Engineer: The target is a bacterial cyclophilin TM1367-like domain-containing protein, and the binder is a nanobody.

Target sequence: MPTPIRIVIKNLTLRAELNDSETAQAIASALPIESKANWWGDEIYFSTSVACDPAADARAEFEVGELGYWPPANAFCIFYGPTPISNGGKPKMANRGNPIGWVSDDTEKLHKLNKAATVRVELDQPEEEVSDGDC

Starting nanobody, numbered sequentially: EVQLVESGGGLVQAGGSLRLFCAASGFIPGAFLDAWLRQAPGKRREWVALILDEPYTWYADSVKDRFTISRDNAKNTVSLQMNSLKPEDTAIYFCARLLWDVGFLWGQGTQVTVSS

In silico complex, binder last:
């Protein structure tokens, strides 16, 4: 089952979904995550406490709006355009990473963010049994 | 206090070769990624090559098959072998290193000039 999340960077909130992969579910279990955002071209990334190996479906090329996980730095990655090593406009990770989901909202707003921001990822649920529960 | 220092730049004729070196001074950190970038006059800085601890390398199309990035973990150095140099390769070359909990460290650059 996809896991709805929200990604908060400064005053911007994006709806997204984590997929059912082992990596994505490990991230879901570690939410909420708060970290310092970093930029690499049109990619925002930040370290997490979640350590996972490369998955069987790990790949280097991603799509605009796709979420990835980069094992060397335990990093959550948000792709919204080309990275410095991209060919042909698609986002490209340095080597390969695990696909973990998708942003549900329009990613165009990300192009307007200033650098040096805190990022927070949390479950996208009302205050019920999920987000404030005794996990 | 950790610094990256490039060396090996200079003047070379087209078709020639140079080998650049990048040494980290001080403590030897755990690095995820080492890279070479370059900036030609009047151009934006561009990524040229990168290498990870796994046997993964990447090269810009403009240098593929002519440049080779290498890492020597025992000496804490990264090198860039540049063959079949063209005048278009003229630039200041920078090394970079991505470190856990620090981010990217950058060198100060070394000039490479390729005469026609």
């Amino acid at each position: 089952m996809p896991t709805p999340i929200r990604i908060v960077i400064k005053n911007l909130t994006l709806r997204a979904e984590l997929n059912d992969s082992e990596t994505a579910q490990a991230i879901a279990s570690a939410l909420p995550i708060e970290s310092k955002a970093n930029w690499w071209g049109d990619e925002i990334y930040f370290s997490t406490s979640v350590a996972c190996d490369p998955a069987a479906d790990a790949r280097a090329e991603f799509e605009v709006g796709e979420l990835g996980y980069w094992p060397p730095a335990n990093a959550f990655c948000i792709f919204y355009g080309p990275t410095p090593i991209s060919n042909g406009g698609k986002p490209k990770m340095a080597n390969r990473g695990n696909p973990i989901g998708w942003v549900s909202d329009d990613t165009e707003k990300l192009h307007k963010l200033n650098k040096a921001a805190t990022v927070r990822v949390e479950l996208d649920q009302p205050e019920e049994e999920v987000s404030d529960g005794d996990c | 206090e950790v610094q990256l220092v490039e060396s090996g730049g200079g003047l070379v004729q087209a078709g020639g070769s140079l080998r650049l070196f990048c040494a980290a001074s001080g403590f030897i950190p755990g690095a995820f990624l080492d890279a070479w970038l370059r900036q030609a006059p009047g151009k934006r800085r561009e990524w040229v090559a990168l290498i990870l601890d796994e046997p993964y390398t990447w090269y810009a199309d403009s240098v593929k098959d002519r440049f080779t990035i290498s890492r020597d973990n025992a000496k804490n150095t990264v090198s860039l072998q540049m063959n079949s140099l063209k005048p278009e390769d003229t630039a200041i070359y920078f090394c970079a290193r991505l470190l856990w909990d620090v981010g990217f460290l950058w060198g100060q650059g070394t000039q490479v000039t390729v005469s026609s």

What is the site like?

Analyst: The target's strands supply aromatic Trp40, Tyr45 and Trp70, plus Asn38 and Ser47. Its loops add Pro72, Ala73, Pro84, Ile85, Lys92, Ala94, Asn95 and Arg96. All structures and binding changes here are a model's predictions, not lab measurements.

Engineer: Every swap is in the binder. What about F104Y, in CDR3?

Analyst: Phe104 only grazes the target's Tyr45. Predicted affinity is lower, and the variant has no reliable pose. The added hydroxyl may be unwelcome near this aromatic surface.

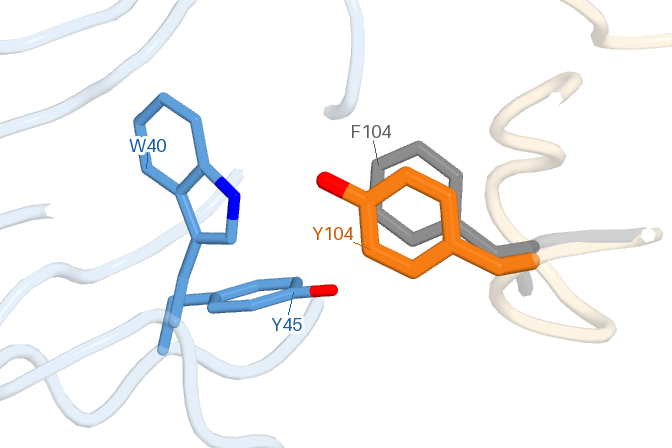
F104Y overlaid on the earlier pose near Trp40 and Tyr45, with the old side chain gray, the new orange and target residues blue. Only one of the repeated predictions is pictured each time, with dashes for its possible hydrogen bonds; the description keeps to bonds found in a majority of the models.

Engineer: And F32M together with L98W?

Analyst: Phe32 in CDR1 rests on the target's Pro72 and Ala73, and Leu98 in CDR3 on Trp70. The pair is inferior by the score, with no dependable pose. Tryptophan might crowd the interface, but the two effects cannot be separated.

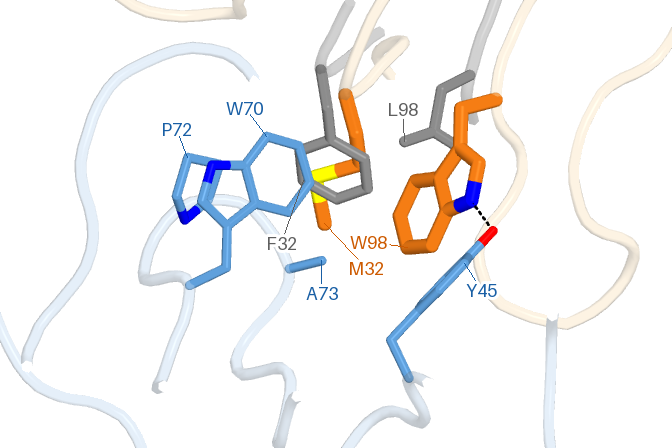
F32M and L98W with the target's Tyr45, Trp70, Pro72 and Ala73.

Engineer: What does L52V do in CDR2?

Analyst: Leu52 lies against the target's Trp70 and Asn95. The swap is expected to enhance affinity, so this becomes the working design. Valine keeps both contacts and adds Pro72, while the binder's Phe32 reaches Trp70 and its Glu54 forms a salt bridge with Arg96. The shorter side chain probably lets the surfaces settle closer.

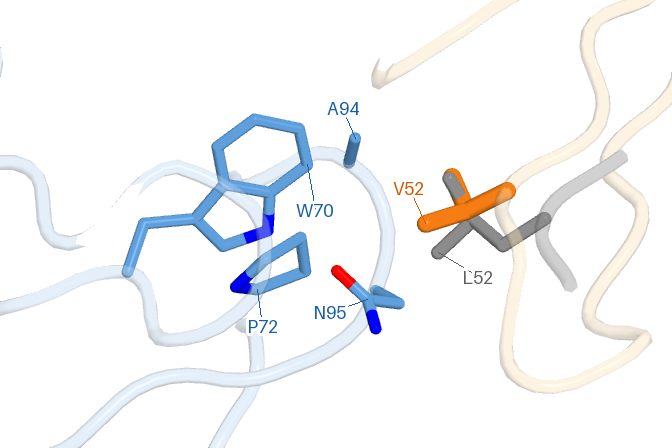
L52V with the target's Trp70, Pro72, Ala94 and Asn95.

Engineer: How about W100S, in CDR3?

Analyst: Trp100 now leans on the target's Ser47. Predicted affinity is higher, and Ser100 joins Val52 in the working design. Serine makes no lasting contact, and the Glu54 salt bridge disappears, so the contacts don't explain the gain. Perhaps the bulky ring was in the way.

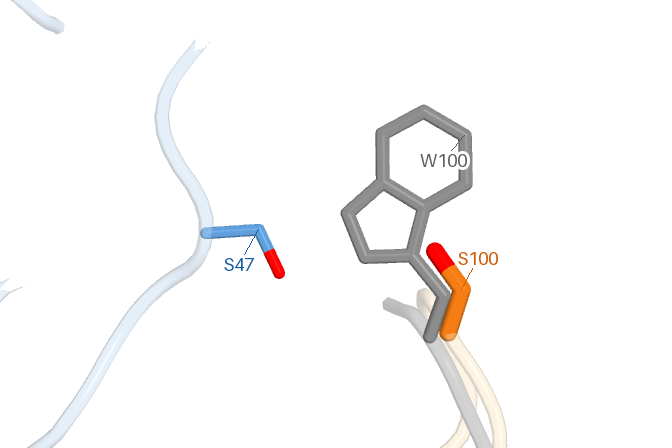
W100S beside the target's Ser47.

Engineer: What happens with Y56H plus L99R?

Analyst: Tyr56 in CDR2 covers the target's Ala94 and Asn95, while Leu99 in CDR3 has no consistent partner. Together the swaps are expected to reduce affinity. His56 touches Asn95 and hydrogen bonds to the Ala94 backbone, and Arg99 finds no steady contact. Either swap could be responsible.

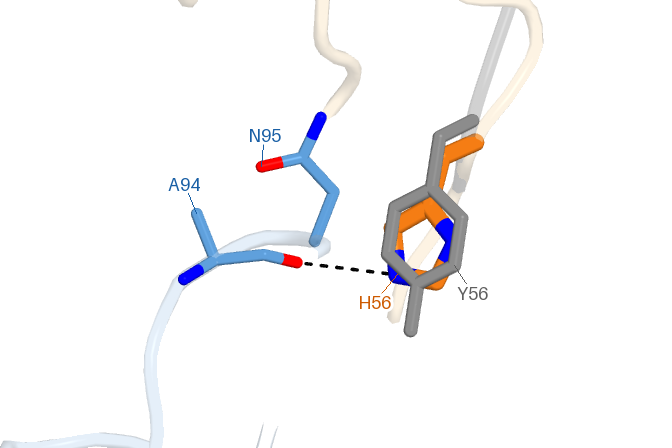
Y56H with the target's Ala94 and Asn95.

Engineer: And Y56H alone?

Analyst: This replaces the same tyrosine over Ala94 and Asn95, and predicted affinity is far lower. The binder takes a different pose, with His56 hydrogen bonded to the target's Pro72 backbone. Tyrosine's larger ring may help hold the original arrangement.

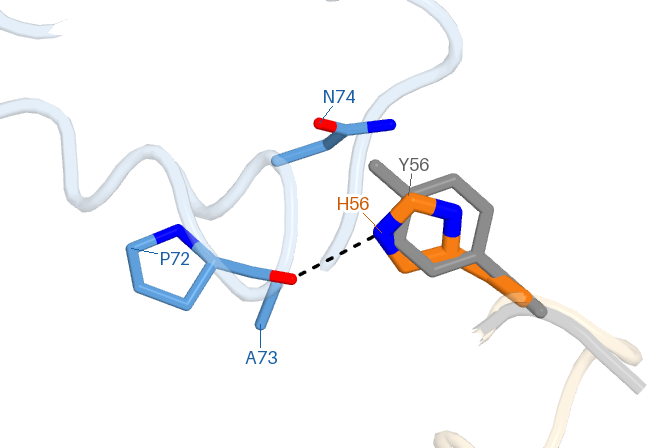
Y56H near the target's Pro72, Ala73 and Asn74, with the old binder overlaid on the new pose.

Engineer: How does F32Q fare?

Analyst: Phe32 sits across the target's Trp70, Pro72 and Ala73. The design is about level by the score, so the swap is not kept. Glutamine touches all three, suggesting that an aromatic ring is unnecessary here.

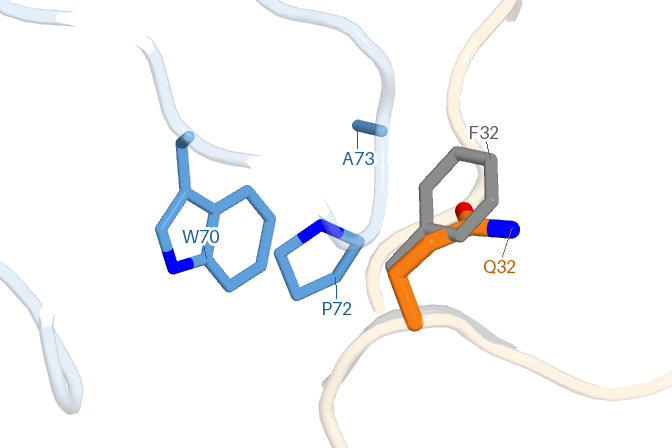
F32Q with the target's Trp70, Pro72 and Ala73.

Engineer: What of E54D, in CDR2?

Analyst: Glu54 has no stable target contact in the working design. Predicted affinity is essentially unchanged, and glutamate stays. Aspartate has no partner either, so shortening this acid seems to matter little.

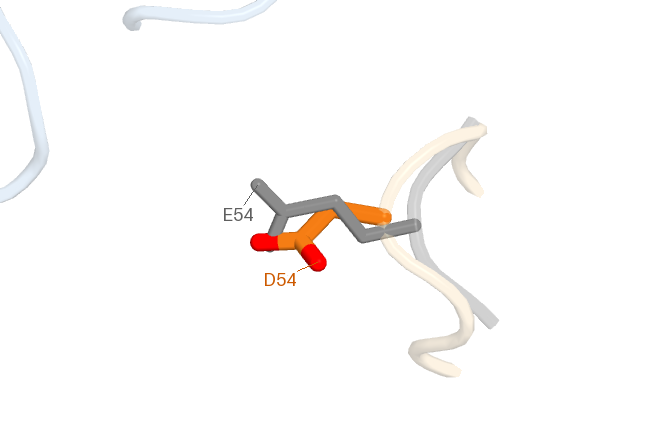
E54D, with no target residue close enough to draw.

Engineer: Take G103L, in CDR3.

Analyst: Gly103 brushes the target's Asn38 and Tyr45. This design is far inferior by the score. The pose shifts, and leucine makes no steady contact. There may be no room for it, or the loop may need glycine's backbone flexibility.

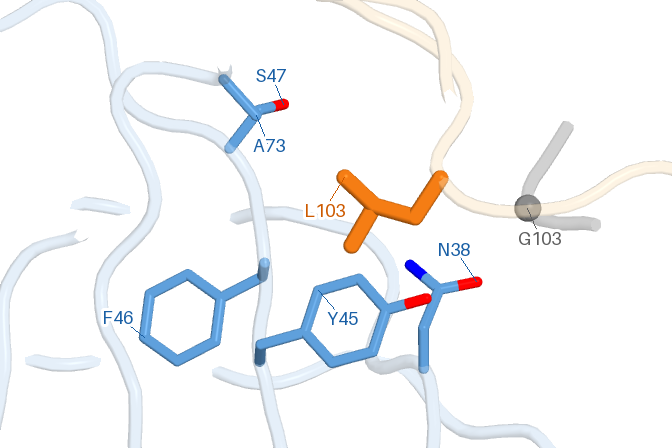
G103L with the target's Asn38, Tyr45, Phe46, Ser47 and Ala73.

Engineer: What about L33F, in CDR1?

Analyst: Leu33 nestles against the target's Trp70. The swap is expected to reduce affinity, even though phenylalanine keeps that contact and adds Trp40 and Ala94. Touching more need not mean fitting better, and the rigid ring may suit the space poorly.

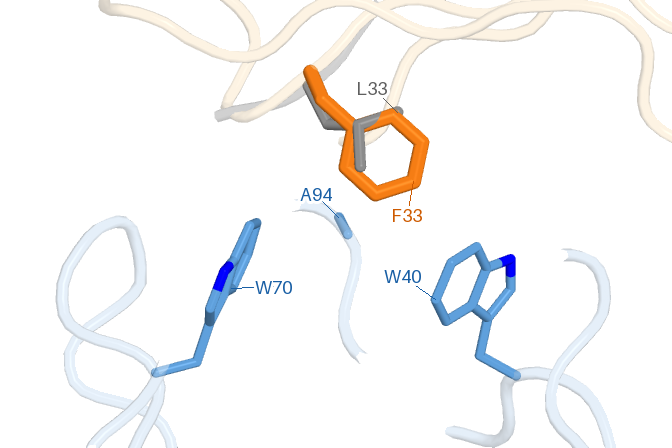
L33F with the target's Trp40, Trp70 and Ala94.

Engineer: And L33H?

Analyst: The same leucine on Trp70 is replaced, and predicted affinity is much lower. No trustworthy pose emerges. Histidine is both a ring and polar, so this spot likely prefers an aliphatic side chain.

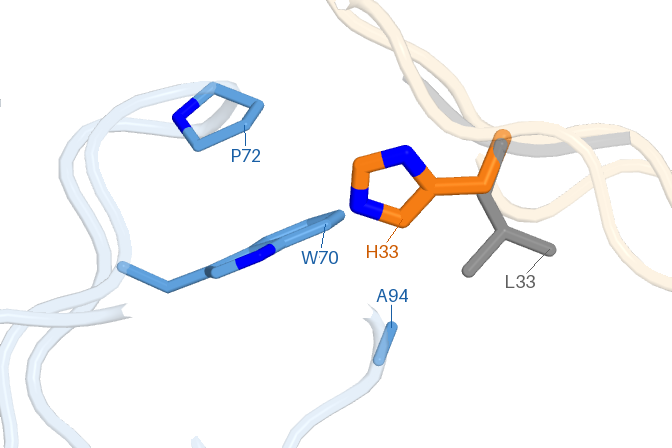
L33H overlaid on the earlier pose near the target's Trp70, Pro72 and Ala94.

Engineer: What does F32R give?

Analyst: Phe32 still spans Trp70, Pro72 and Ala73. Little change in affinity is expected, and the working design stands. Arginine retains those contacts and hydrogen bonds to the Pro72 backbone. Like glutamine, it can probably pack with its carbon stem.

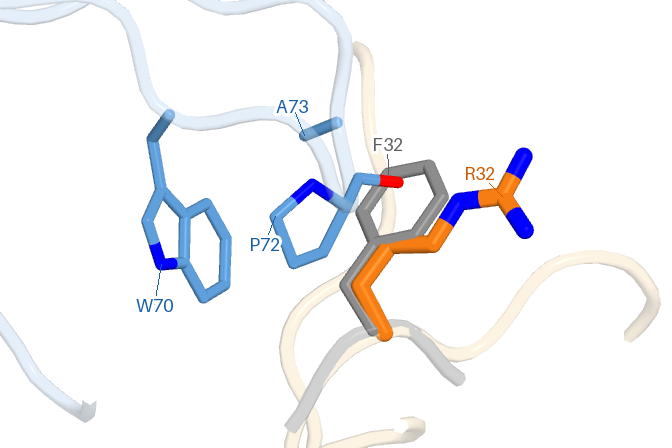
F32R with the target's Trp70, Pro72 and Ala73.

Engineer: Suppose E54D and Y56H are combined.

Analyst: Glu54 is unpartnered, and Tyr56 contacts the target's Ala94 and Asn95. The pair roughly ties by the score and is not carried forward. Asp54 stays free, while His56 touches Asn95 and hydrogen bonds to the Ala94 backbone. Those are its contacts alongside L99R too, so they don't explain the differing outcomes. Histidine here seems sensitive to context.

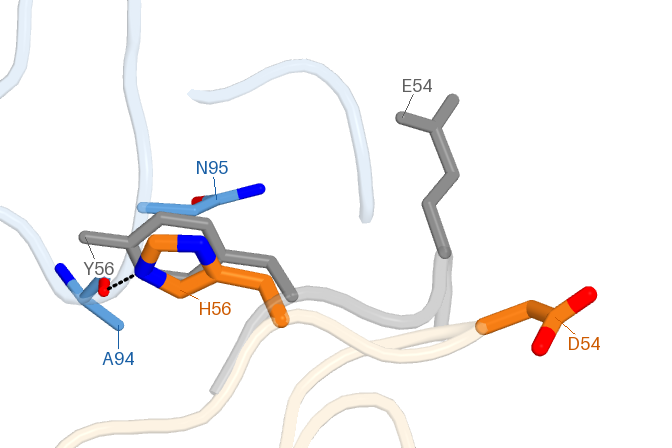
E54D and Y56H with the target's Ala94 and Asn95.

Engineer: How does V52H compare?

Analyst: Val52 tucks against the target's Trp70 and Asn95. The swap is expected to reduce affinity sharply, and the pose becomes uncertain. Since valine also outranks leucine, a compact nonpolar side chain appears to fit best.

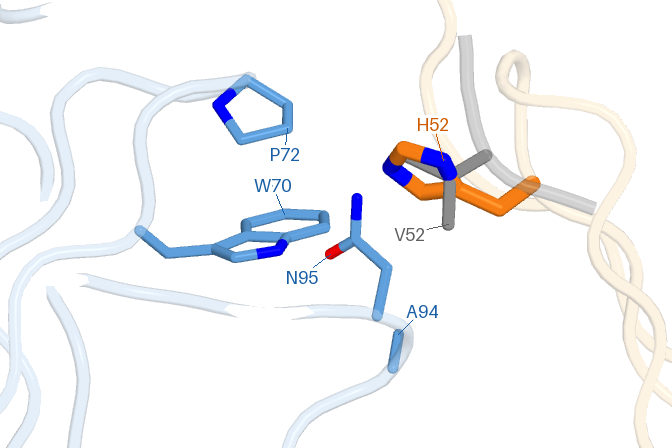
V52H with the target's Trp70, Pro72, Ala94 and Asn95.

Engineer: And Y56M?

Analyst: With Tyr56 removed from Ala94 and Asn95, predicted affinity is lower. Methionine holds only Asn95, although the binder's Val52 picks up Ala94. A flexible chain probably covers this loop less well than tyrosine's broad ring.

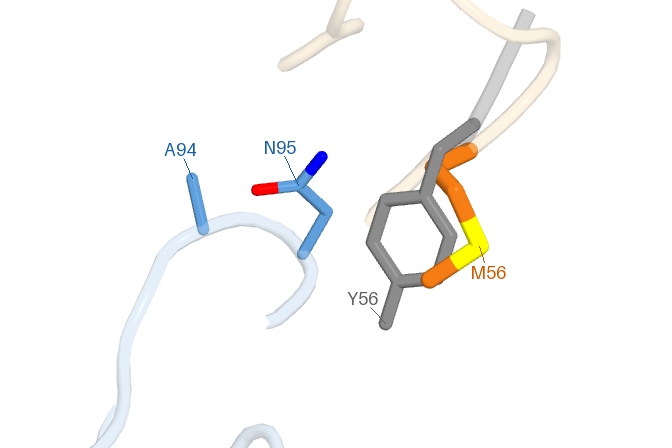
Y56M with the target's Ala94 and Asn95.

Engineer: What comes of F104R?

Analyst: In the working design, Phe104 presses on the target's Trp40. The variant is markedly inferior by the score. Arginine merely skims Trp39, Trp40 and Tyr45. Taken with the tyrosine result, this suggests a preference for a wholly nonpolar ring.

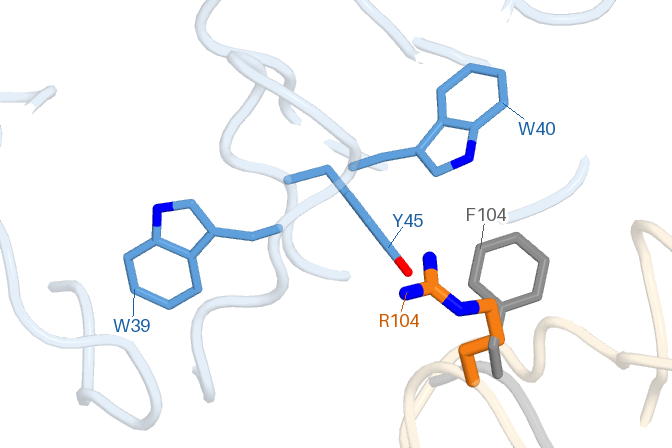
F104R with the target's Trp39, Trp40 and Tyr45.

Engineer: What about L50M, in CDR2?

Analyst: Leu50 meets the target's Trp40 and Ile85. Predicted affinity is lower with methionine. It keeps both and reaches Ala94, but the binder's Tyr56 loses that residue. The longer chain may disturb its neighbor's packing.

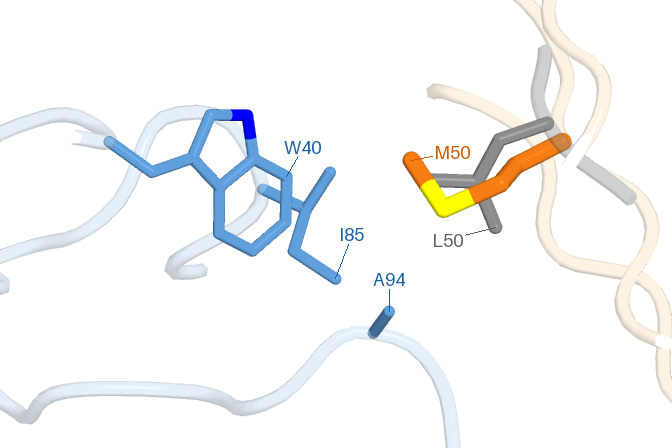
L50M with the target's Trp40, Ile85 and Ala94.

Engineer: And F32Q together with L98H?

Analyst: Phe32 lies on the target's Trp70, Pro72 and Ala73, and Leu98 on Tyr45 and Trp70. This design is superior by the score, and both swaps enter the working design. Gln32 preserves its contacts, while His98 gives up Trp70 but rests against Tyr45 and hydrogen bonds to it. F32Q alone is neutral, so the gain likely comes from histidine pairing with that polar aromatic, though the swaps could cooperate.

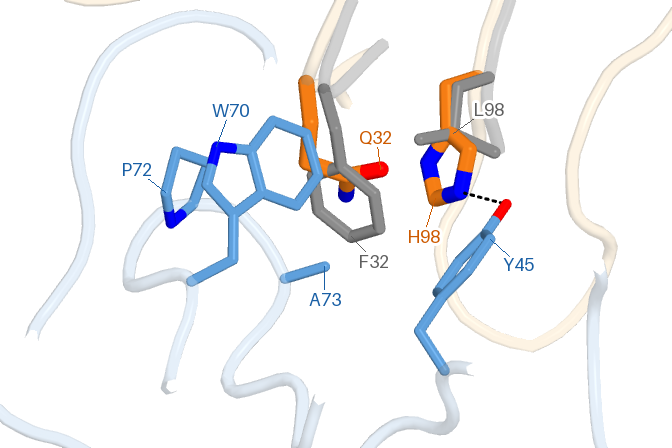
F32Q and L98H with the target's Tyr45, Trp70, Pro72 and Ala73.

Engineer: Which design is best overall?

Analyst: That one, carrying F32Q, L52V, L98H and W100S. Its predicted affinity is far higher than the starting design's, and its interface is modelled with confidence.

Final sequence: EVQLVESGGGLVQAGGSLRLFCAASGFIPGAQLDAWLRQAPGKRREWVALIVDEPYTWYADSVKDRFTISRDNAKNTVSLQMNSLKPEDTAIYFCARHLSDVGFLWGQGTQVTVSS

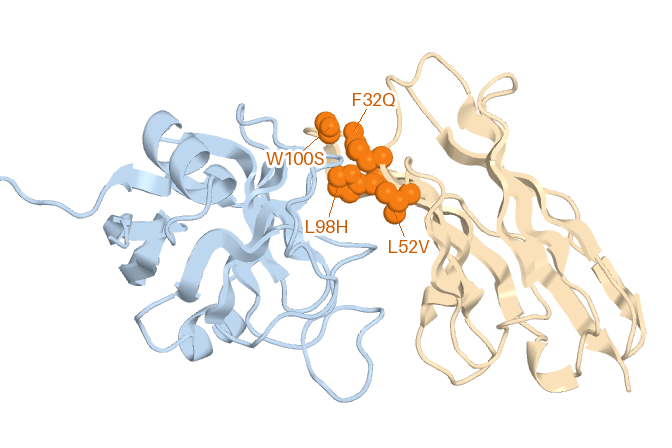
The final complex, with the target pale blue, the binder pale orange and side chains that differ from the start as orange spheres.

Engineer: So what does this target want from a binder?

Analyst: The predictions favor well-fitted nonpolar packing on its tryptophans: binder Leu33 on Trp70, Phe104 on Trp40, and Leu50 on Trp40 and Ile85. Compact Val52 and broad Tyr56 suit the loop at Asn95. Along the strands, the favored design has His98 hydrogen bonded to Tyr45 and Asp101 to Ser47. Asp101 is untested by swaps, as are the binder's Trp47, on Trp40 and Pro84, and Trp58, on Ile85.

Binder position 32 accepts phenylalanine, glutamine or arginine, and 54 takes either acid. The predictions favor serine over tryptophan at 100 and keeping glycine at 103. They argue against rings at 33, larger or polar residues at 52, methionine at 50 or 56, and polar groups at 104, while histidine at 56 is unreliable. Here, fit appears to count for more than added contacts.